# Fitting a nanobody to the mRNA interferase RelE/StbE

How can one binder satisfy greasy side chains, charges of both signs and polar backbone groups at once? That is the problem posed by this site on the bacterial mRNA interferase RelE/StbE, where helices and strands bring phenylalanines and leucines together with glutamates, lysines and an arginine.

Target sequence, possibly one domain of the protein: MEVVFTKTFLKDLAKVFPVKRRKEIEHFIFEELQLVSSLEEIDFAEKMKGHKNFYKIRFGDYRMGIYRLENRIELKRVLHRKEIYKYFP

Starting nanobody: QVQLVESGGGLVQAGGSLRLSCAASGSTDDIAVMGWYRQAPGKQRELVAAIFIIGYTKYADSVKGRFTISRGNAKNTVYLQMNSLSVEDTAVYYCAAGAFSDGEVSYDRNSFDYWGQGTQVTVSS

Backbone model:
């Protein structure tokens, strides 16, 4: 599984608060997600209604927006739940 | 278009310390991750440590607690502080970097785009 992230995603991630939340998201990205063979193994990813191939993942008050292709996951945004739907998809 | 230059290698007694440096030049604004690999004679190249632009660090189990990766003030330089060295740490150490392409970078545990020439570290008993 190829995992791709953008400069925008990294800027979002740097602003995640508290630091404990940011470290939880980092652990998921760099340790857990790298071991996944397919998105079907990620039970907590929710398909976004009306948007093909777009999913969200919950981390407390934060949401990570992803774009899924067959062998590729694009990490697009990670924003507070009150903000993410202004910008994602 | 990223060039990586390692320095700081050499001969050291077991139990000693060395500090490796890697300076990146060229199109460095797009570097997302820098790190160190090593290759001992007859072995495959292995990841030693990496530091991502967001500050996340990763270490091989064999070096945890002994080695520390850090970034210099200019963020285009990384260091590997190697303490409590043993003969099993003898290898060529390579600096490596992954960069954004068209605003994106793929993360694969063993995939880096740019490599240095390598610097020899020899630990004697």
């Amino acid at each position: 599984m190829e995992v791709v992230f953008t400069k925008t995603f990294l800027k979002d991630l740097a602003k995640v608060f508290p630091v404990k939340r940011r470290k939880e998201i980092e652990h998921f990205i760099f340790e857990e997600l790298q071991l996944v063979s397919s998105l079907e193994e990620i039970d907590f990813a929710e398909k976004m209604k009306g948007h093909k191939n777009f999913y969200k993942i919950r981390f407390g008050d934060y949401r990570m927006g992803i774009y899924r292709l067959e062998n590729r996951i694009e990490l697009k945004r990670v924003l507070h739940r009150k903000e993410i739907y202004k910008y994602f998809p | 278009q990223v060039q990586l230059v390692e320095s700081g290698g050499g001969l050291v007694q077991a139990g000693g310390s060395l500090r490796l440096s890697c300076a990146a030049s060229g199109s460095t604004d797009d570097i997302a991750v820098m790190g160190w690999y090593r290759q001992a004679p007859g072995k495959q190249r292995e990841l030693v440590a990496a530091i991502f632009i967001i500050g996340y660090t990763k270490y091989a189990d064999s070096v945890k607690g002994r080695f520390t990766i850090s970034r210099g003030n200019a963020k285009n330089t990384v260091y590997l502080q190697m303490n409590s060295l043993s003969v099993e740490d003898t290898a060529v150490y390579y600096c490596a970097a992954g960069a954004f392409s068209d605003g994106e970078v793929s993360y694969d545990r063993n995939s880096f785009d740019y490599w240095g020439q390598g610097t020899q570290v020899t630990v004697s008993s």

All structures here are predicted, and each binding outcome is computed from them rather than measured. Numbering runs sequentially along each chain, without an antibody scheme. Residues belong to the nanobody unless marked as the target's. Each step mutates the parent, the best design so far, beginning with a starting nanobody that has no reliably modelled pose.

## Step 1: Phe52→Met, Ile54→Tyr, Phe100→Trp

What follows from redistributing aromatic rings across the CDR2 and CDR3 loops?

Prediction: The combination is computed to be unfavorable and is dropped. Neither design docks reliably, so contacts cannot say why.

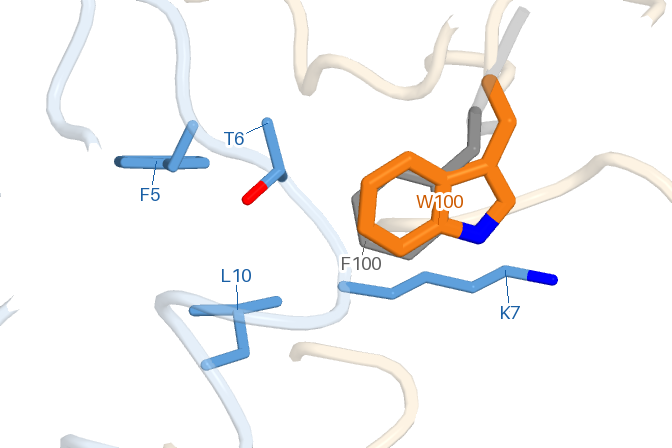
Phe100→Trp, with the old side chain gray, the new one orange, and target Phe5, Thr6, Lys7 and Leu10 blue. These views use one predicted model apiece and draw its polar contacts as dashes; the description keeps to bonds found in a majority of the models.

## Step 2: Phe52→Leu, Phe100→Gln

What if two rings give way to an aliphatic chain and an amide?

Prediction: This is predicted to impair binding, again with no dependable pose to interpret. The starting design remains the parent.

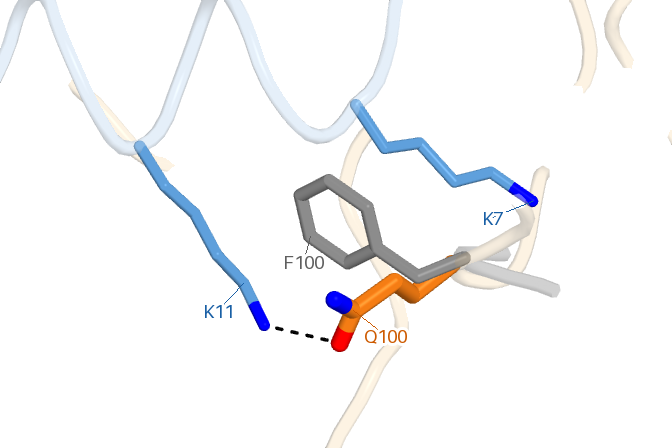
Phe100→Gln near target Lys7 and Lys11, with the old binder laid onto the new pose.

## Step 3: Phe100→Val, Val105→Trp, Ser106→Asn

How does moving aromatic bulk along CDR3 fare?

Prediction: The move is computed to be unfavorable and is discarded. Placement on the target stays too uncertain to suggest a cause.

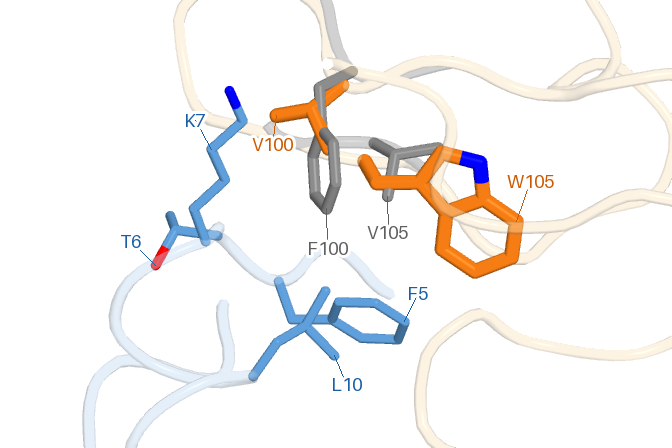
Val105→Trp and Phe100→Val near target Phe5, Thr6, Lys7 and Leu10.

## Step 4: Phe52→Trp, Glu104→Arg

What do a larger ring and a reversed charge do?

Prediction: Together they are predicted to improve binding, giving a new parent. A credible pose emerges, with Trp52 against target Phe5 and Phe30, a hydrophobic surface suited to its broad ring. Arg104 touches target Val4 and forms a salt bridge with target Glu74, although the target's positive Arg72 and Lys76 lie close. Neither mutation can be credited alone.

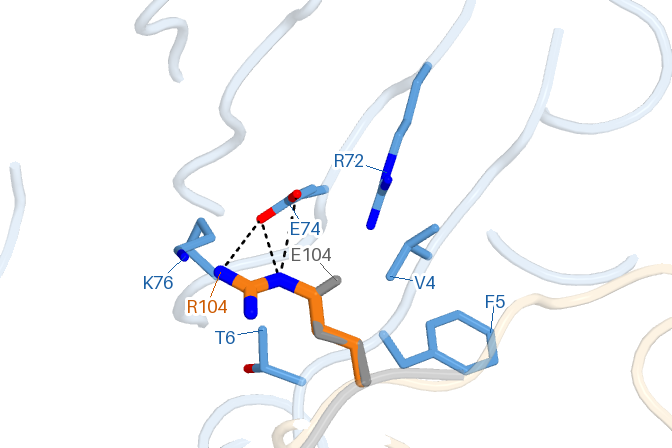
Glu104→Arg near target Val4, Arg72, Glu74 and Lys76.

## Step 5: Trp52→Val, Tyr56→Asn, Val105→Met

What happens when two CDR2 residues shrink and a CDR3 residue lengthens?

Prediction: The set is computed to be strongly unfavorable, so the parent stays. In the parent, Trp52 and Val105 cover target Phe5, Trp52 and Tyr56 meet target Phe30, and Tyr56 hydrogen-bonds to target Glu31. The variant has no reliable pose, perhaps because so much packing is disturbed at once.

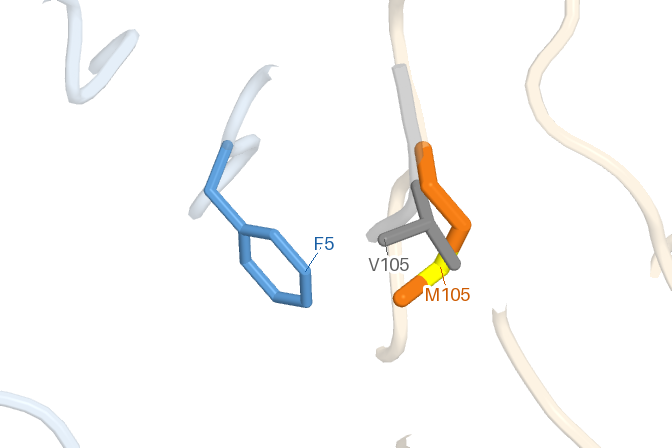
Val105→Met near target Phe5.

## Step 6: Lys58→Gln, Ser111→Asn

How do two amide side chains affect the design?

Prediction: They are computed to be neutral and are not kept. Neither position holds a steady contact with the target, before or after.

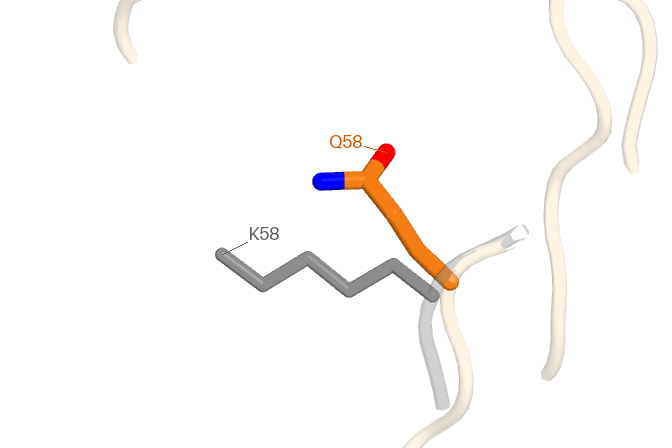
Lys58→Gln, with no target residue close enough to draw.

## Step 7: Arg104→Glu, Arg109→Leu

What comes of replacing two CDR3 arginines?

Prediction: Binding is predicted to stay about the same, and the parent is retained. Glu104 still touches target Val4 but bridges to target Arg72 instead of Glu74, suggesting that this mixed patch offers either charge both a partner and a repulsion. Ser106 loses its contacts with target Glu2, while Phe100 gains one with target Thr6. Position 109 has no lasting partner.

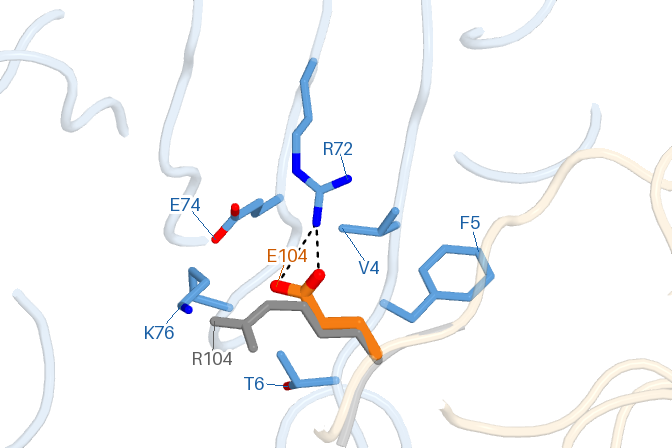
Arg104→Glu near target Val4, Arg72, Glu74 and Lys76.

## Step 8: Ile53→Thr, Gly103→Leu, Ser106→Phe

What if CDR2 gains a hydroxyl while two small CDR3 residues grow?

Prediction: This is predicted to impair binding severely and is rejected. The parent's Ile53 only grazes target Leu10, but Gly103 shares a backbone hydrogen bond with target Lys7, and Ser106 hydrogen-bonds to target Glu2. The variant cannot be placed reliably. Losing glycine's backbone freedom may contribute, though it is not tested alone.

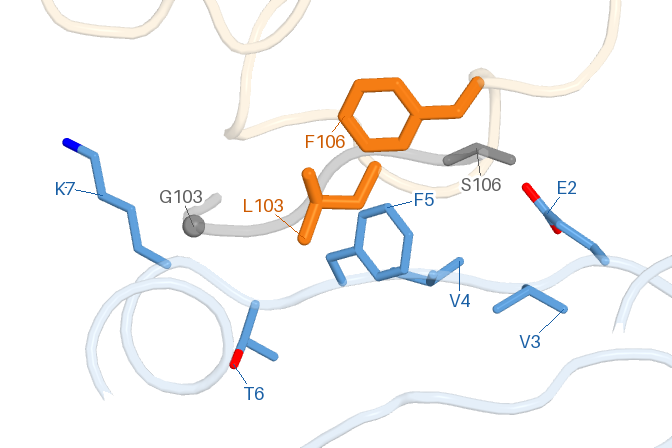
Gly103→Leu and Ser106→Phe along target Glu2 to Lys7, with the variant laid onto the parent's pose.

## Step 9: Ile54→Lys, Arg104→Leu

What results when a positive charge and a hydrophobic chain trade places?

Prediction: The exchange is computed to be highly unfavorable and is dropped. No trustworthy pose remains. Ile54 rests on target Leu10 and Phe30 in the parent, where burying lysine's charge would probably be costly, and leucine cannot reproduce Arg104's salt bridge.

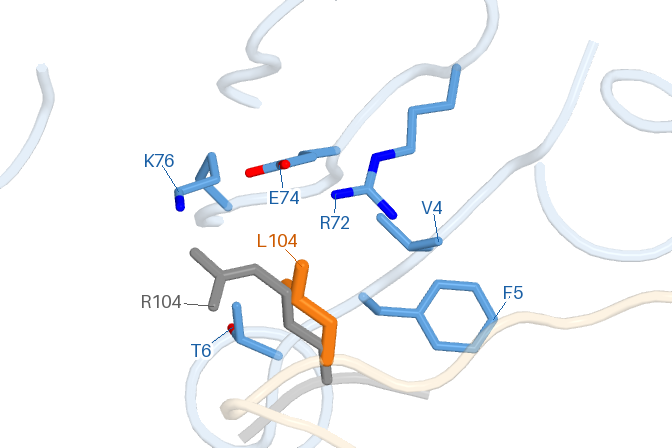
Arg104→Leu near target Val4, Arg72, Glu74 and Lys76.

## Step 10: Ile54→Leu, Gly103→Thr

How does the site respond to altered branching and a replaced glycine?

Prediction: The pair is predicted to impair binding, and the parent stands. Position 54 shifts from target Leu10 and Phe30 to Leu13 and Ala14. Thr103 touches target Phe5 but lacks glycine's backbone bond to target Lys7, while Arg104 trades target Glu74 for Glu2. These shifts suggest that CDR3 slides along the target strand into a poorer fit.

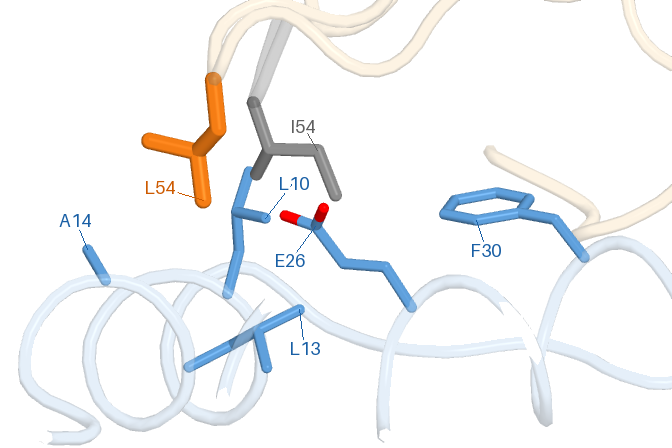
Ile54→Leu near target Leu10, Leu13, Ala14 and Phe30.

## Step 11: Asp29→Ser, Gly98→Asn, Ser106→Thr

What do three small, uncharged polar replacements bring?

Prediction: They are computed to be favorable, and all enter the parent. Thr106 lies against target Glu2 without serine's hydrogen bond. Asp29 only brushes target Lys7, and neither Ser29 nor Asn98 has a steady partner. Elsewhere, Lys58 gains a salt bridge to target Glu31, while Tyr107 loses a hydrogen bond to the backbone of target Phe30. This mixed picture does not clearly explain the gain.

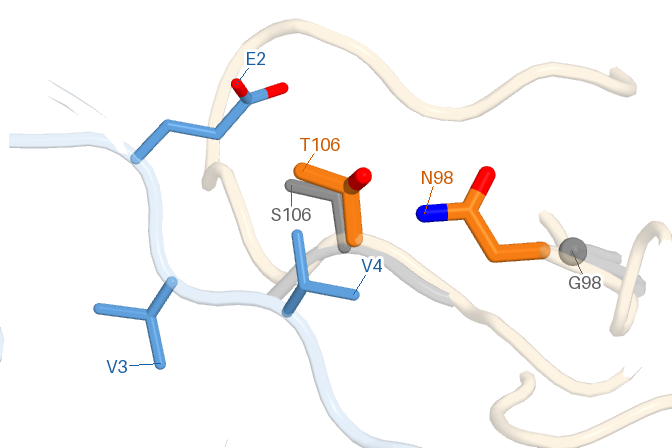
Ser106→Thr and Gly98→Asn, with target Glu2, Val3 and Val4.

## Step 12: Trp52→Phe, Tyr107→Leu

What is the effect of trimming two aromatic residues?

Prediction: Trimming is predicted to impair binding and is not adopted. Phe52 keeps target Phe30 but loses target Phe5. Leu107 touches both rings, yet lacks tyrosine's contact with target Gln34 and its backbone bond to target Val3. Looser strand pairing and thinner packing are plausible causes.

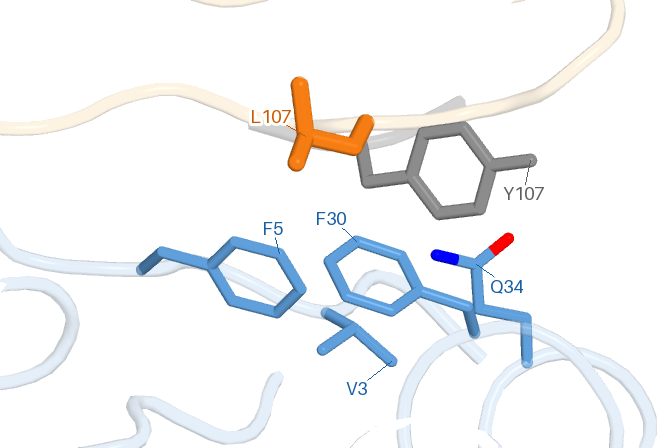
Tyr107→Leu near target Val3, Phe5, Phe30 and Gln34.

## Step 13: Val105→Phe, Thr106→Phe

How do neighboring phenylalanines fare beside the target strand?

Prediction: They are computed to be unfavorable and are left behind. Phe105 preserves valine's packing and backbone bond with target Phe5, and Phe106 reaches target Val4 as well as Glu2. However, Gly103 loses its backbone bond to target Lys7, which may outweigh the added packing.

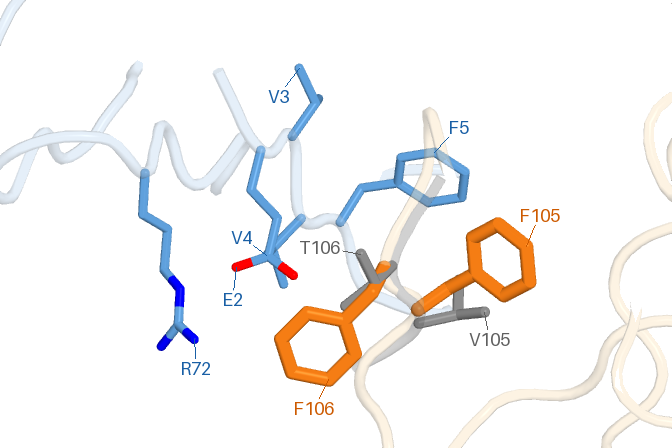
Thr106→Phe and Val105→Phe near target Glu2, Val4, Phe5 and Arg72.

## Step 14: Ala99→Val, Arg109→Leu, Ser111→Asn

What happens when CDR3 changes outside the contact surface?

Prediction: The trio is predicted to improve binding and is carried forward. None of these residues steadily touches the target, but hydrogen bonds form from Thr106 to target Glu2 and from Tyr107 to the backbone of target Phe30. An indirect effect on loop shape is possible.

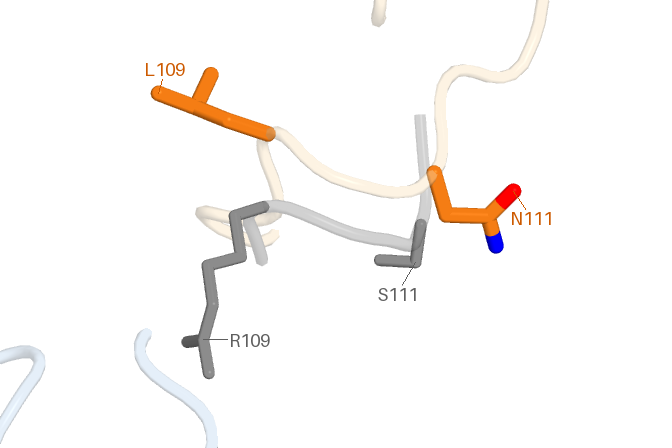
Arg109→Leu and Ser111→Asn, with no target residue near enough to show.

## Step 15: Tyr56→Trp, Arg104→Thr

What follows from enlarging one interface residue and shortening another?

Prediction: The result is computed to be unfavorable, leaving the parent in place. Trp56 still meets target Glu26, Phe30 and Glu31, but without tyrosine's hydrogen bond to Glu31. Thr104 retains target Val4 and gives up the bridge to target Glu74. Either polar loss could contribute.

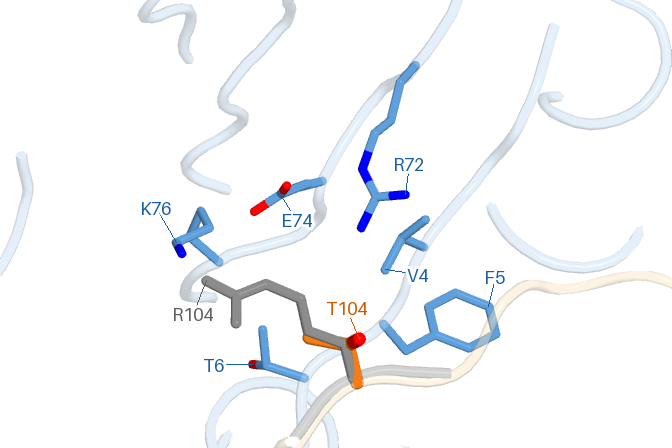
Arg104→Thr near target Val4, Arg72, Glu74 and Lys76.

## Step 16: Trp52→Val, Arg104→Ser

What if both residues introduced in step 4 become small?

Prediction: Computed binding is essentially unchanged, and the parent is kept. Val52 reaches target Phe30 but not Phe5, and Ser104 merely skims the strand, with no salt bridge. Phe100 picks up target Phe5 and Thr6, possibly compensating. In this background, neither Trp52 nor Arg104 appears indispensable.

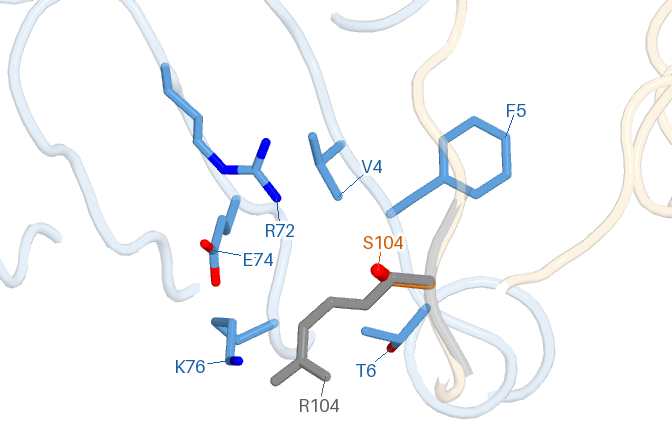
Arg104→Ser near target Val4, Phe5, Thr6 and Glu74.

## Step 17: Ile54→Met, Lys58→Gln

How do a flexible hydrophobic chain and a neutral amide fare together?

Prediction: They are predicted to improve binding, and both join the parent. Met54 keeps isoleucine's contacts with target Leu10, Leu13 and Phe30 and adds target Glu26, while Tyr107 gains packing against target Val3. Gln58 loses lysine's salt bridge to target Glu31. Unbranched methionine may fit the helical surface better, but its effect is not isolated.

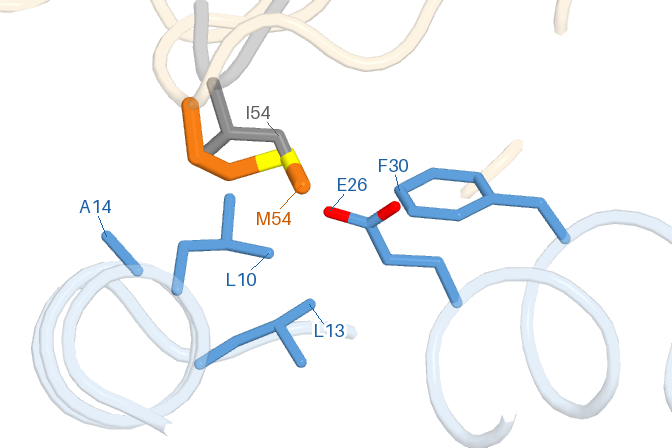
Ile54→Met near target Leu10, Leu13, Glu26 and Phe30.

## Step 18: Met54→Ile, Arg104→Glu, Thr106→Val

What comes of restoring isoleucine, reversing a charge and removing a hydroxyl?

Prediction: This set is computed to be unfavorable and is discarded. Ile54 no longer reaches target Glu26, and Val106 cannot supply threonine's hydrogen bond to target Glu2. Glu104 switches from target Glu74 to Arg72, as in the neutral step 7, so the other two losses seem likelier causes.

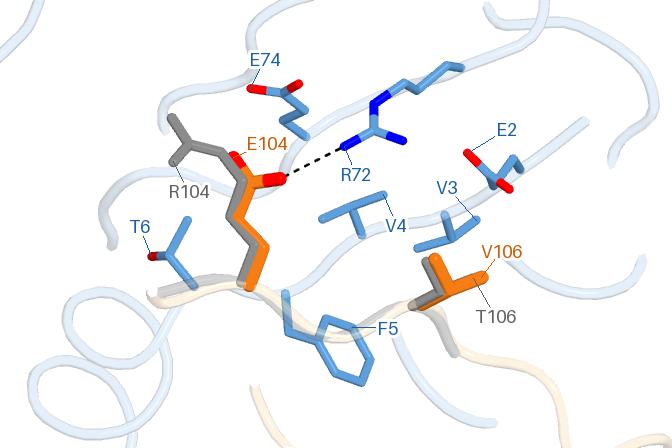
Arg104→Glu and Thr106→Val near target Glu2, Val4, Arg72 and Glu74.

## Step 19: Asp30→Tyr, Arg104→Glu, Tyr107→Phe

What does the same reversal do when CDR1 gains a tyrosine and CDR3 loses one?

Prediction: The combination is predicted to impair binding greatly, and the parent stays. Phe107 keeps tyrosine's packing and backbone pairing but loses the hydrogen bond to the backbone of target Phe30. Tyr30 lacks aspartate's glancing contact with target Lys7, and Glu104 again pairs with target Arg72. The missing hydroxyl may matter, but these modest changes do not fully explain so large a drop.

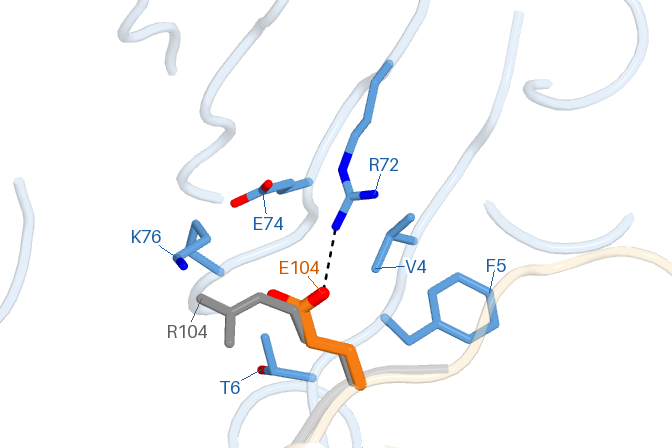
Arg104→Glu near target Val4, Arg72, Glu74 and Lys76.

## The resulting design

The best design comes from step 17 and is predicted to bind far better than the start, with a confidently modelled interface. It carries Asp29→Ser, Phe52→Trp, Ile54→Met, Lys58→Gln, Gly98→Asn, Ala99→Val, Glu104→Arg, Ser106→Thr, Arg109→Leu and Ser111→Asn.

Final sequence: QVQLVESGGGLVQAGGSLRLSCAASGSTSDIAVMGWYRQAPGKQRELVAAIWIMGYTQYADSVKGRFTISRGNAKNTVYLQMNSLSVEDTAVYYCAANVFSDGRVTYDLNNFDYWGQGTQVTVSS

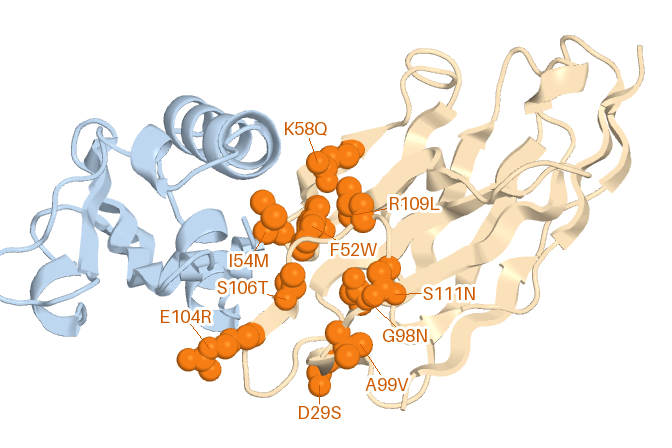
The final complex, with the target pale blue, the binder pale orange, and side chains that differ from the start as orange spheres.

## What this target wants from a binder

The predictions favor a CDR3 that pairs with the target's strand, with backbone hydrogen bonds from Gly103, Val105 and Tyr107 to target Lys7, Phe5 and Val3, respectively. The preferred pattern is glycine at 103, a compact hydrophobic residue at 105, a small hydroxyl-bearing residue at 106 for target Glu2, and tyrosine at 107, which both packs broadly and bonds to the backbone of target Phe30.

They also favor hydrophobic cover: Trp52 over target Phe5 and Phe30, Met54 against target Leu10, Leu13 and Phe30, and Phe100 beside target Lys7 and Leu10. Tyr56 combines packing with a hydrogen bond to target Glu31. Position 104 faces mixed charges and seems more permissive, since glutamate and serine each appear in neutral combinations.

Changes to avoid, all judged alongside other mutations, include a positive charge at 54, replacing Gly103, bulky rings at 105 and 106, and losing either tyrosine at 56 or 107.